# Editing a nanobody against a 6-phosphogluconate dehydrogenase NADP-binding domain

A phenylalanine in one of the target's loops was the landmark of this site, with all three CDRs of the starting nanobody (VHH) gathered around it. The target was a 6-phosphogluconate dehydrogenase NADP-binding domain-containing protein from Pseudomonadota, possibly just one domain of it. All structures and binding effects here came from computation rather than measurement.

Target sequence: MPRVAFIGLGRMGHGMAGRYLDAGFTVTLWNRSKAKAEDLIARGATWATSPEDAAIDADAVVTMVADDGASRAVWLGPKGAAKTAKAGTIAIECSTVSYDHVREMGRELNARGLIYVDCP

Starting nanobody: QVQLQESGGGLVQAGGSLRLSCAASGGTRSIFAMAWFRQAPGKAREFAAGIRFVRGKTDYEDSVKGRFTISRDNAKNTMYLQMNSLKPEDTAVYYCAAKGLWSIDDDRNEDLYAYWGKGTQVTVSS

Structure prediction before any mutation:
Amino acid sequence: MPRVAFIGLGRMGHGMAGRYLDAGFTVTLWNRSKAKAEDLIARGATWATSPEDAAIDADAVVTMVADDGASRAVWLGPKGAAKTAKAGTIAIECSTVSYDHVREMGRELNARGLIYVDCP
Amino acid sequence: QVQLQESGGGLVQAGGSLRLSCAASGGTRSIFAMAWFRQAPGKAREFAAGIRFVRGKTDYEDSVKGRFTISRDNAKNTMYLQMNSLKPEDTAVYYCAAKGLWSIDDDRNEDLYAYWGKGTQVTVSS
């Protein structure tokens, strides 16, 4: 089963994480608030303690967070997903972020061997 | 970059069969689904059949259901379309397409497919 780490569970992020479950992915979740994840966990998703933890053994890491700063933090921060995502992992940015942010993150994450994709 | 190569097209009499192949290479870990789209002369390109790489779920446009069978060989990264009971209206260029893990909905929407082959001609004579 392909594994997806899903980071960010606002209204749209919660819905999209559910669609990955429906599509048959093994889903690992992280969100600043665990309470928003409880119904998805009941549907079989796994909770992670950080983006770094969520990215372990993921085939894809999906982020849907609020802005450029939140996106950078969940990818490249002290417990960011880039610390553990293996080379070749698909890094899917679904957050509403600036063009400059996408270019910068692409450069930094591609340099780490990730495949950065913007999904606006 | 995912690259797609179709093969197996040709000329066949009505009632006959053909098997199309689509070999995928490059970053194939990123593929969620593959599909065949077809374009008849003077018409818009349309979805014919699709398969998801997760759980092998298949989908068929109504006019081909029961006659076409889509399948996949995971070890070879190759998708197949077995076309039986062919009709003259099946005459078209058949395109192999793939969409990535970022597009897990709307499998019939060609706009969501990032990768395309060059197409292979299927001609069904009466």
């Amino acid at each position: 089963m392909p594994r997806v780490a899903f980071i960010g569970l606002g209204r749209m992020g919660h819905g999209m994480a559910g669609r990955y479950l429906d599509a048959g992915f093994t889903v690992t979740l992280w969100n600043r608030s665990k309470a928003k994840a409880e119904d998805l966990i009941a549907r079989g998703a796994t909770w992670a303690t950080s983006p770094e933890d969520a990215a372990i053994d993921a085939d894809a890491v999906v982020t849907m967070v609020a802005d450029d700063g939140a996106s950078r933090a969940v990818w490249l921060g002290p417990k960011g997903a880039a610390k553990t995502a293996k080379a070749g992992t698909i890094a899917i940015e679904c957050s509403t972020v600036s063009y400059d942010h996408v270019r910068e993150m692409g450069r930094e994450l591609n340099a780490r061997g990730l495949i950065y994709v913007d999904c606006p | 970059q995912v690259q797609l190569q179709e093969s197996g097209g040709g000329l066949v009499q009505a009632g006959g069969s053909l098997r199309l192949s689509c070999a995928a290479s490059g970053g194939t870990r990123s593929i969620f689904a593959m599909a065949w789209f077809r374009q008849a002369p003077g018409k818009a390109r349309e979805f014919a059949a699709g398969i998801r790489f997760v759980r092998g779920k298949t989908d068929y446009e109504d006019s081909v259901k029961g006659r076409f069978t889509i399948s996949r060989d995971n070890a070879k990264n190759t998708m197949y379309l077995q076309m039986n009971s062919l009709k003259p209206e099946d005459t078209a260029v058949y395109y192999c397409a793939a969409k990535g893990l970022w597009s897990i909905d709307d499998d019939r929407n060609e706009d969501l497919y990032a990768y395309w082959g060059k197409g292979t001609q299927v001609t069904v004579s009466s």

Numbering is sequential along each chain, with no antibody scheme applied. The landmark, target F25, met binder F32 from CDR1, V54 from CDR2, and L101 and I104 from CDR3. Binder S30 and W102 rested on hydrophobic strand residues, while binder R29 and D105 formed salt bridges with target D59 and R19, respectively. Each design was made from the best so far, called the working design, and compared with it.

## D105V

When introduced into this binder, D105V was predicted to impair binding severely. The CDR3 aspartate had paired with R19 on a target helix, and the variant could not be placed confidently. Valine can neither balance an arginine's charge nor hydrogen-bond through its side chain, so the missing polar partner was the likely cause. The edit was dropped.

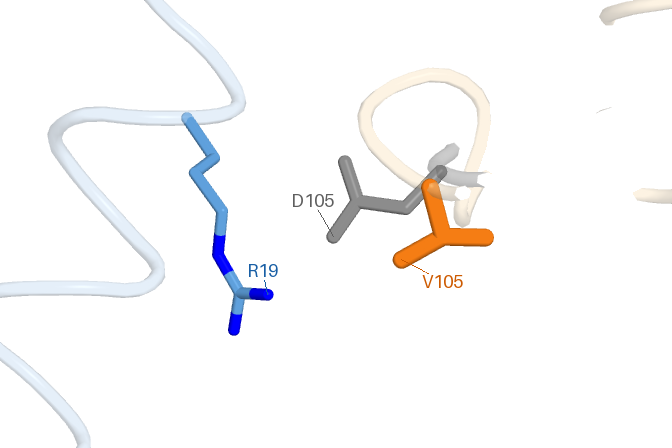
D105V near target R19, laid onto the earlier design's pose, with the old side chain gray, the new one orange and target residues blue. Dashes in these pictures mark polar contacts in a single prediction; the text counts only contacts that most of the models share.

## R29L/S30A

Under R29L/S30A, predicted affinity went down sharply. In CDR1, R29 had bridged to target D59 and S30 had lain against target I90, but the variant had no reliable binding geometry. A charge and a hydroxyl disappeared together, so neither edit could be blamed alone. Both were discarded.

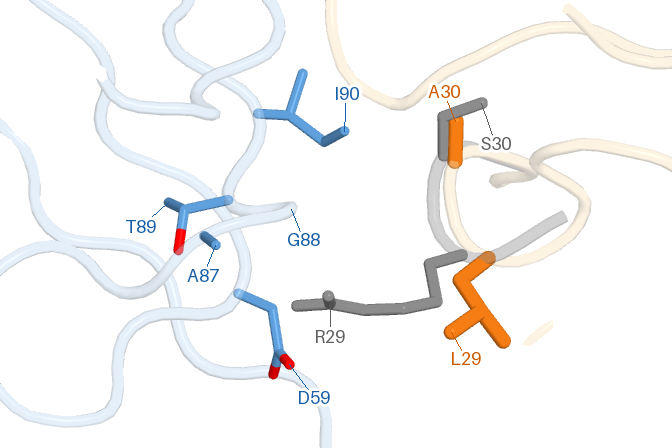
R29L/S30A laid onto the earlier pose, with target D59, A87, G88, T89 and I90.

## L101F

In the L101F variant, predicted recognition of the target was better. The CDR3 leucine had contacted target F25 and made a backbone hydrogen bond to target Y20. Phenylalanine kept both interactions and also reached target P2, suggesting that its larger, flat ring filled this hydrophobic space more fully.

The gain came even though binder R29 lost its salt bridge to target D59. L101F entered the working design.

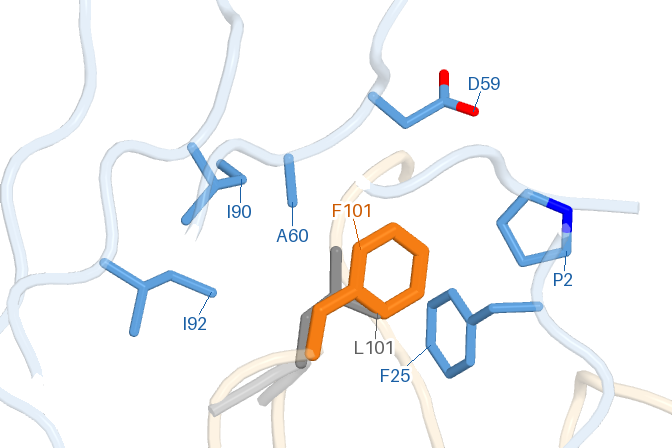
L101F among target P2, F25, D59, A60, I90 and I92.

## L112K

The modeled complex suggested that L112K, versus the working design, tightened binding. This CDR3 leucine had rested on target P120, whereas lysine made no lasting contact with the target. The contacts therefore did not explain the gain, although a charged side chain may have suited a partly exposed position. L112K was carried forward with L101F.

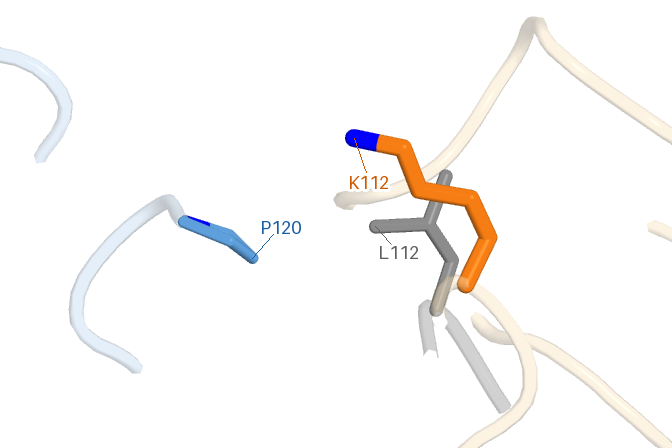
L112K beside target P120.

## R52I

Once introduced, R52I was predicted to impair binding greatly. The CDR2 arginine had only grazed target A23, and isoleucine found no stable contact. So small a contact change did not account for the loss. Perhaps the arginine supported the binder's own loops in a way that a short, branched side chain could not. R52 stayed.

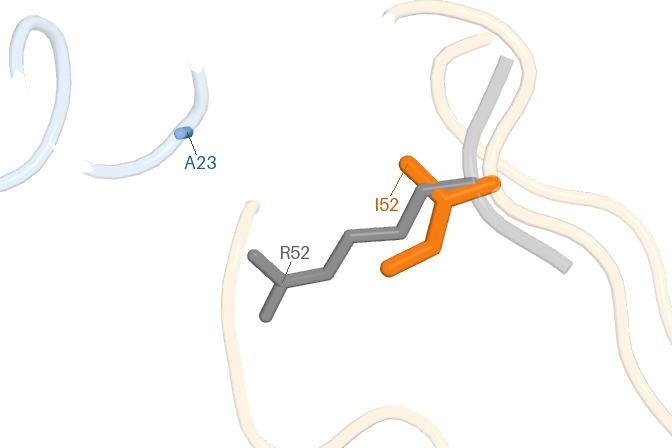
R52I beside target A23.

## F101L

Under F101L, computed affinity went down. Restoring leucine preserved the backbone hydrogen bond to target Y20 and the contact with target F25, but gave up target P2. This repeated the earlier comparison with K112 now present in the binder, supporting the idea that the ring's extra reach mattered. The working design kept F101.

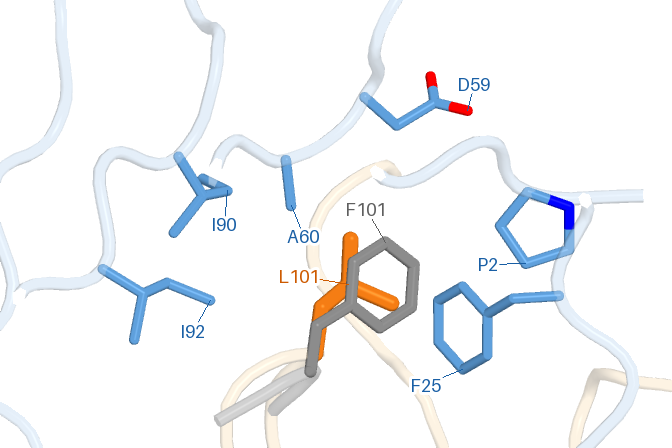
F101L among target P2, F25, D59, A60, I90 and I92.

## D105Y

In the D105Y variant, modeled recognition was far poorer. Tyrosine lay against target R19, where aspartate had formed a salt bridge. Aromatic rings often sit well on arginine, but here packing alone apparently could not replace a polar interaction. The edit was not kept.

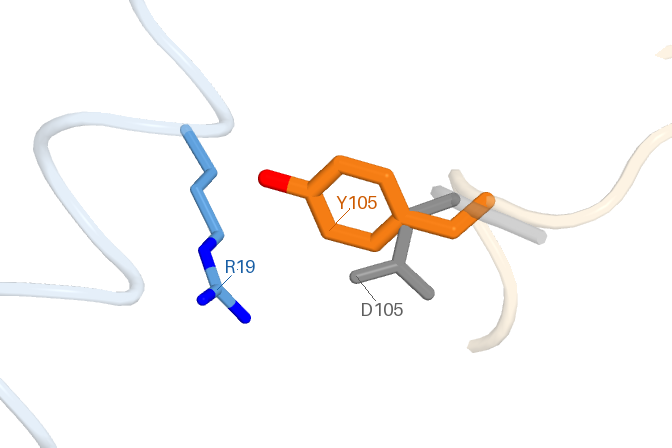
D105Y beside target R19.

## F32L

The model suggested that F32L loosened binding considerably relative to the working design. The CDR1 ring had spanned target A23 and F25, from the helix into the following loop, while leucine reached only F25. Binder I104 also lost touch with target F25, and binder D105 gained packing against target R19. The smaller side chain seemed to unsettle the surrounding hydrophobic cluster, and F32 was retained.

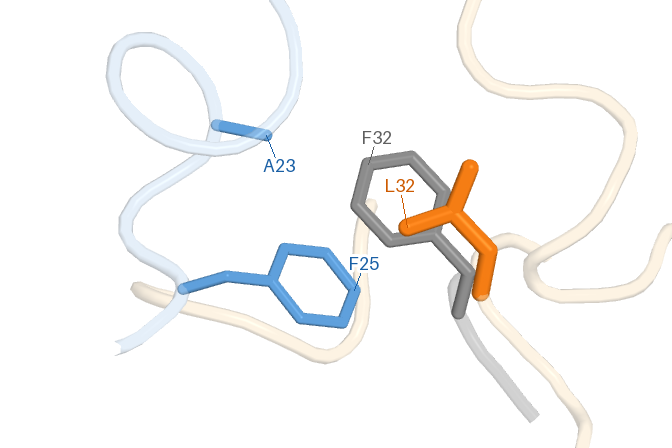
F32L with target A23 and F25.

## R29Y

Placed in this binder, R29Y was predicted to impair binding severely. In the working design, R29 only brushed target D59, A87, G88 and T89, yet the tyrosine variant yielded no trustworthy complex. Those light contacts explained little. A flexible, positive side chain near the acidic D59 may have helped even without a steady salt bridge. R29 stayed.

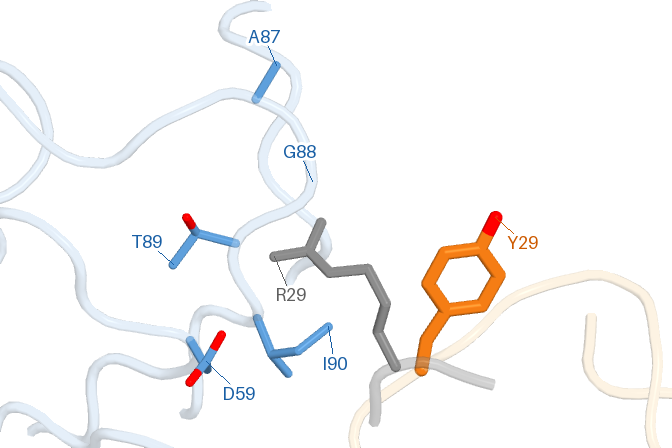
R29Y laid onto the earlier pose, with target D59, A87, G88, T89 and I90.

## S30P/R55V

Under S30P/R55V, expected affinity fell steeply. Proline kept serine's contact with target I90, and neighboring binder R29 gained one with target I115. In CDR2, R55 had hydrogen-bonded to the backbone of target D22 and leaned on G24, whereas valine merely skimmed target A23 and G24.

The lost hydrogen bond, valine's branching or proline's restriction of the CDR1 backbone could each have contributed. The design did not separate these possibilities, and neither edit was kept.

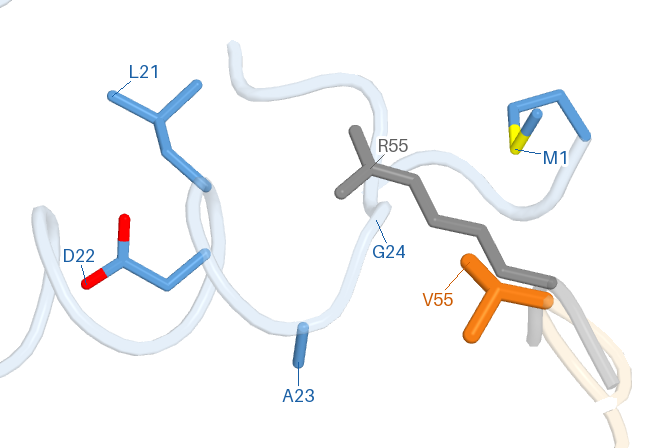
R55V with target M1, L21, D22, A23 and G24.

## F32M

In the F32M variant, predicted recognition was much poorer. Phenylalanine had covered target A23 and F25, but methionine made only a glancing contact with F25. Together with the leucine result, this suggested that hydrophobicity was insufficient and that the surface suited a broad, rigid ring. F32 again remained.

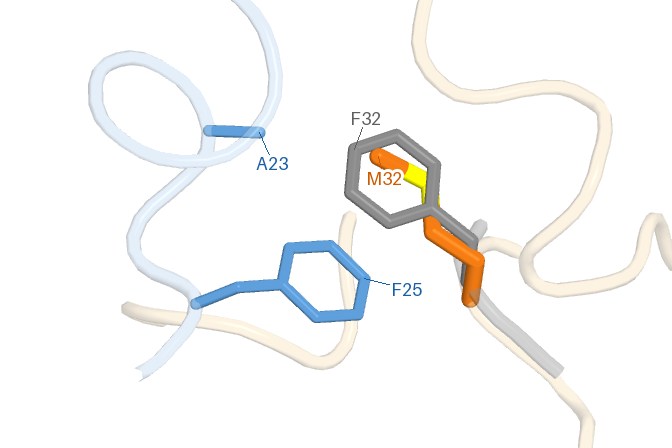
F32M with target A23 and F25.

## F101N

Modeling suggested that F101N, versus the working design, greatly loosened binding. The ring had nestled against target P2 and F25, alongside the backbone hydrogen bond to Y20, and with asparagine no dependable placement emerged. A small polar amide was probably a poor match for this nonpolar patch, consistent with the milder loss for leucine. The edit was dropped.

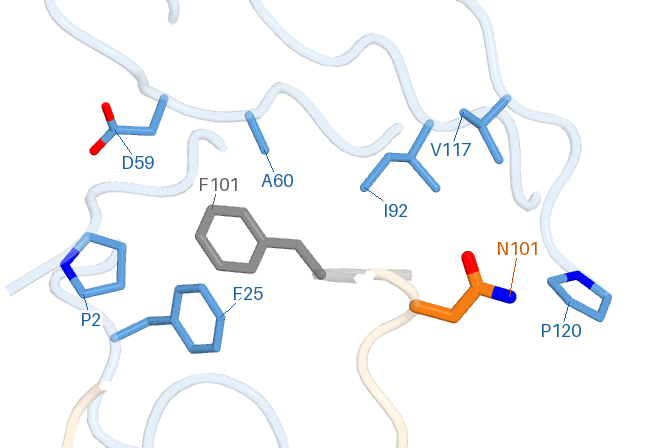
F101N laid onto the earlier pose, with target P2, F25, D59, A60, I92, V117 and P120.

## R29N/D105A

When introduced together, R29N/D105A were predicted to impair binding heavily. The light contacts of binder R29 with target D59 and A87 through T89 shrank to a faint touch on G88. Alanine at binder position 105 lost the salt bridge to target R19 and made no steady contact in its place. Other edits at each position had already been costly alone, so either could have driven the loss. Both were discarded.

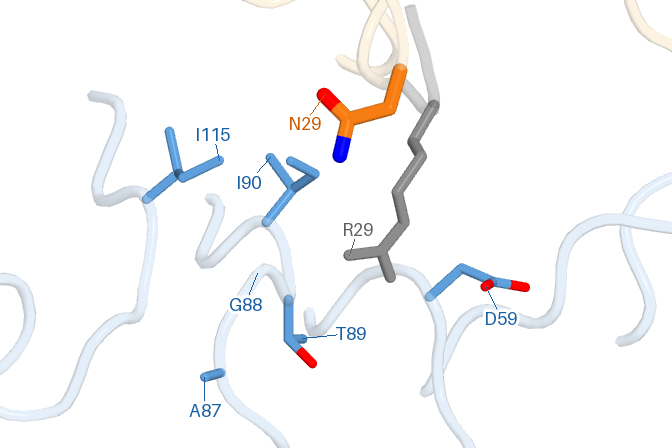
R29N with target D59, A87, G88, T89, I90 and I115.

## W102F

Under W102F, computed affinity dropped sharply. The CDR3 tryptophan had covered target strand residues I90, I92 and V117, and the variant's position on the target was uncertain. Although the swap preserved an aromatic ring, phenylalanine was probably too small to span the patch as the indole had. W102 was kept.

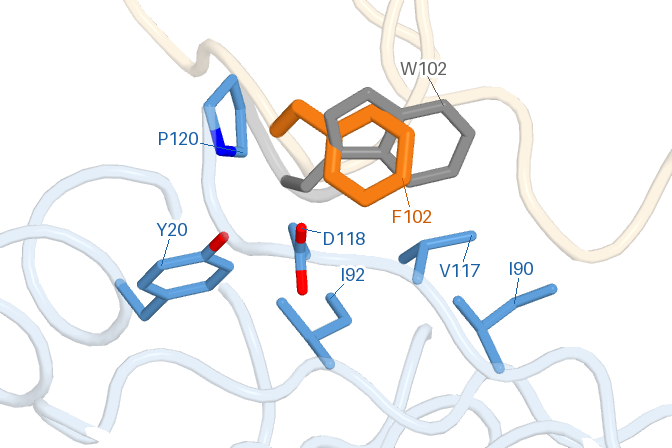
W102F with target Y20, I90, I92, V117, D118 and P120.

## I104M

In the I104M variant, modeled recognition was far poorer. The CDR3 isoleucine had fitted against target R19, Y20 and F25. Methionine held on to the helix residues but lost F25, and a new contact between binder F101 and target A60 did not compensate. Isoleucine's compact, branched shape probably filled this corner better than a flexible chain, and I104 stayed.

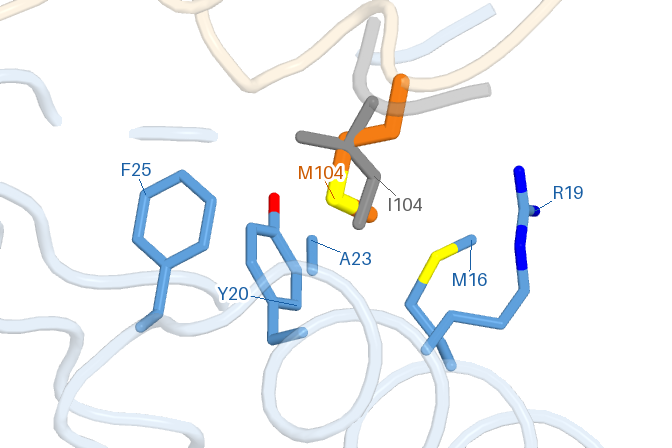
I104M with target M16, R19, Y20, A23 and F25.

## V54R

The model suggested that V54R left binding much looser than in the working design. The CDR2 valine had sat against target P2, G24 and F25, whereas the arginine variant settled into no convincing arrangement. A long, charged side chain was likely hard to accommodate on that largely nonpolar surface. The edit was dropped.

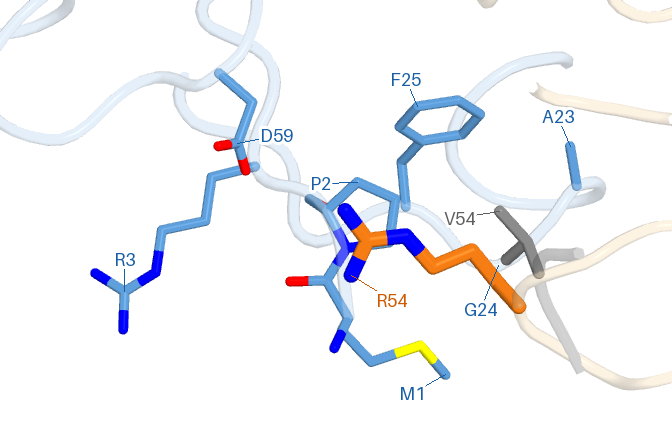
V54R laid onto the earlier pose, with target M1, P2, R3, A23, G24, F25 and D59.

## R55G/D105Q

When introduced into this binder, R55G/D105Q improved predicted binding. Glycine gave up the arginine's hydrogen bond to the target D22 backbone and its packing on G24, leaving a faint contact with A23. Glutamine replaced the salt bridge to target R19 with a hydrogen bond and also packed against that residue.

One reading was that R19 needed a polar partner, though not necessarily a charged one. Valine and alanine could not supply that, and tyrosine had only packed there. Glycine might also have relaxed the CDR2 loop in a way valine could not. Neither edit was tried alone, so the gain belonged to the pair, and both were carried forward.

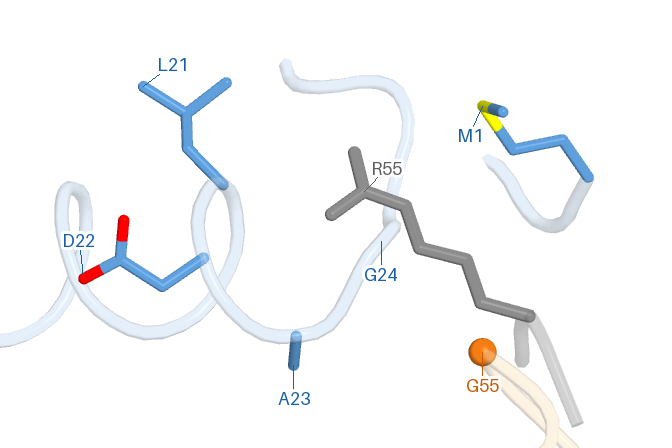
R55G with target M1, L21, D22, A23 and G24.

## R55G/L101F/D105Q/L112K

The best design overall combined R55G/L101F/D105Q/L112K. It was predicted to bind far better than the starting nanobody, and its interface was modeled with confidence. The original hydrophobic contacts remained, and the salt bridge from binder R29 to target D59 was present again.

Final nanobody: QVQLQESGGGLVQAGGSLRLSCAASGGTRSIFAMAWFRQAPGKAREFAAGIRFVGGKTDYEDSVKGRFTISRDNAKNTMYLQMNSLKPEDTAVYYCAAKGFWSIQDDRNEDKYAYWGKGTQVTVSS

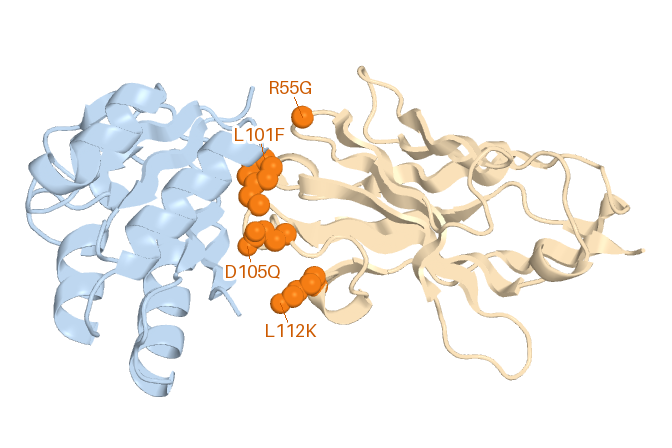
The whole final complex, with the target pale blue, the binder pale orange and the side chains that differ from the start as orange spheres.

## What this target wanted from a binder

The predictions favored a closely fitted hydrophobic cluster around target F25, built from phenylalanines at binder positions 32 and 101, a small valine at 54 and a branched isoleucine at 104. Next to it, they favored tryptophan at binder position 102 across target I90, I92 and V117. Binder S30 also touched that patch but was never edited alone.

Around this core, the models preferred arginine at binder position 29, near target D59, and a side chain at 105 that made a salt bridge or hydrogen bond with target R19. They also favored binder R52 and K112 for reasons the contacts did not reveal. Glycine at 55 and glutamine at 105 were supported only as a pair.

The changes to avoid, by these predictions, were shrinking the aromatic residues, putting polar or charged side chains into the hydrophobic cluster, replacing binder R29 or R52, and leaving target R19 without a polar partner. Even mild-looking swaps such as W102F and I104M carried large predicted losses, so shape appeared to matter alongside hydrophobicity.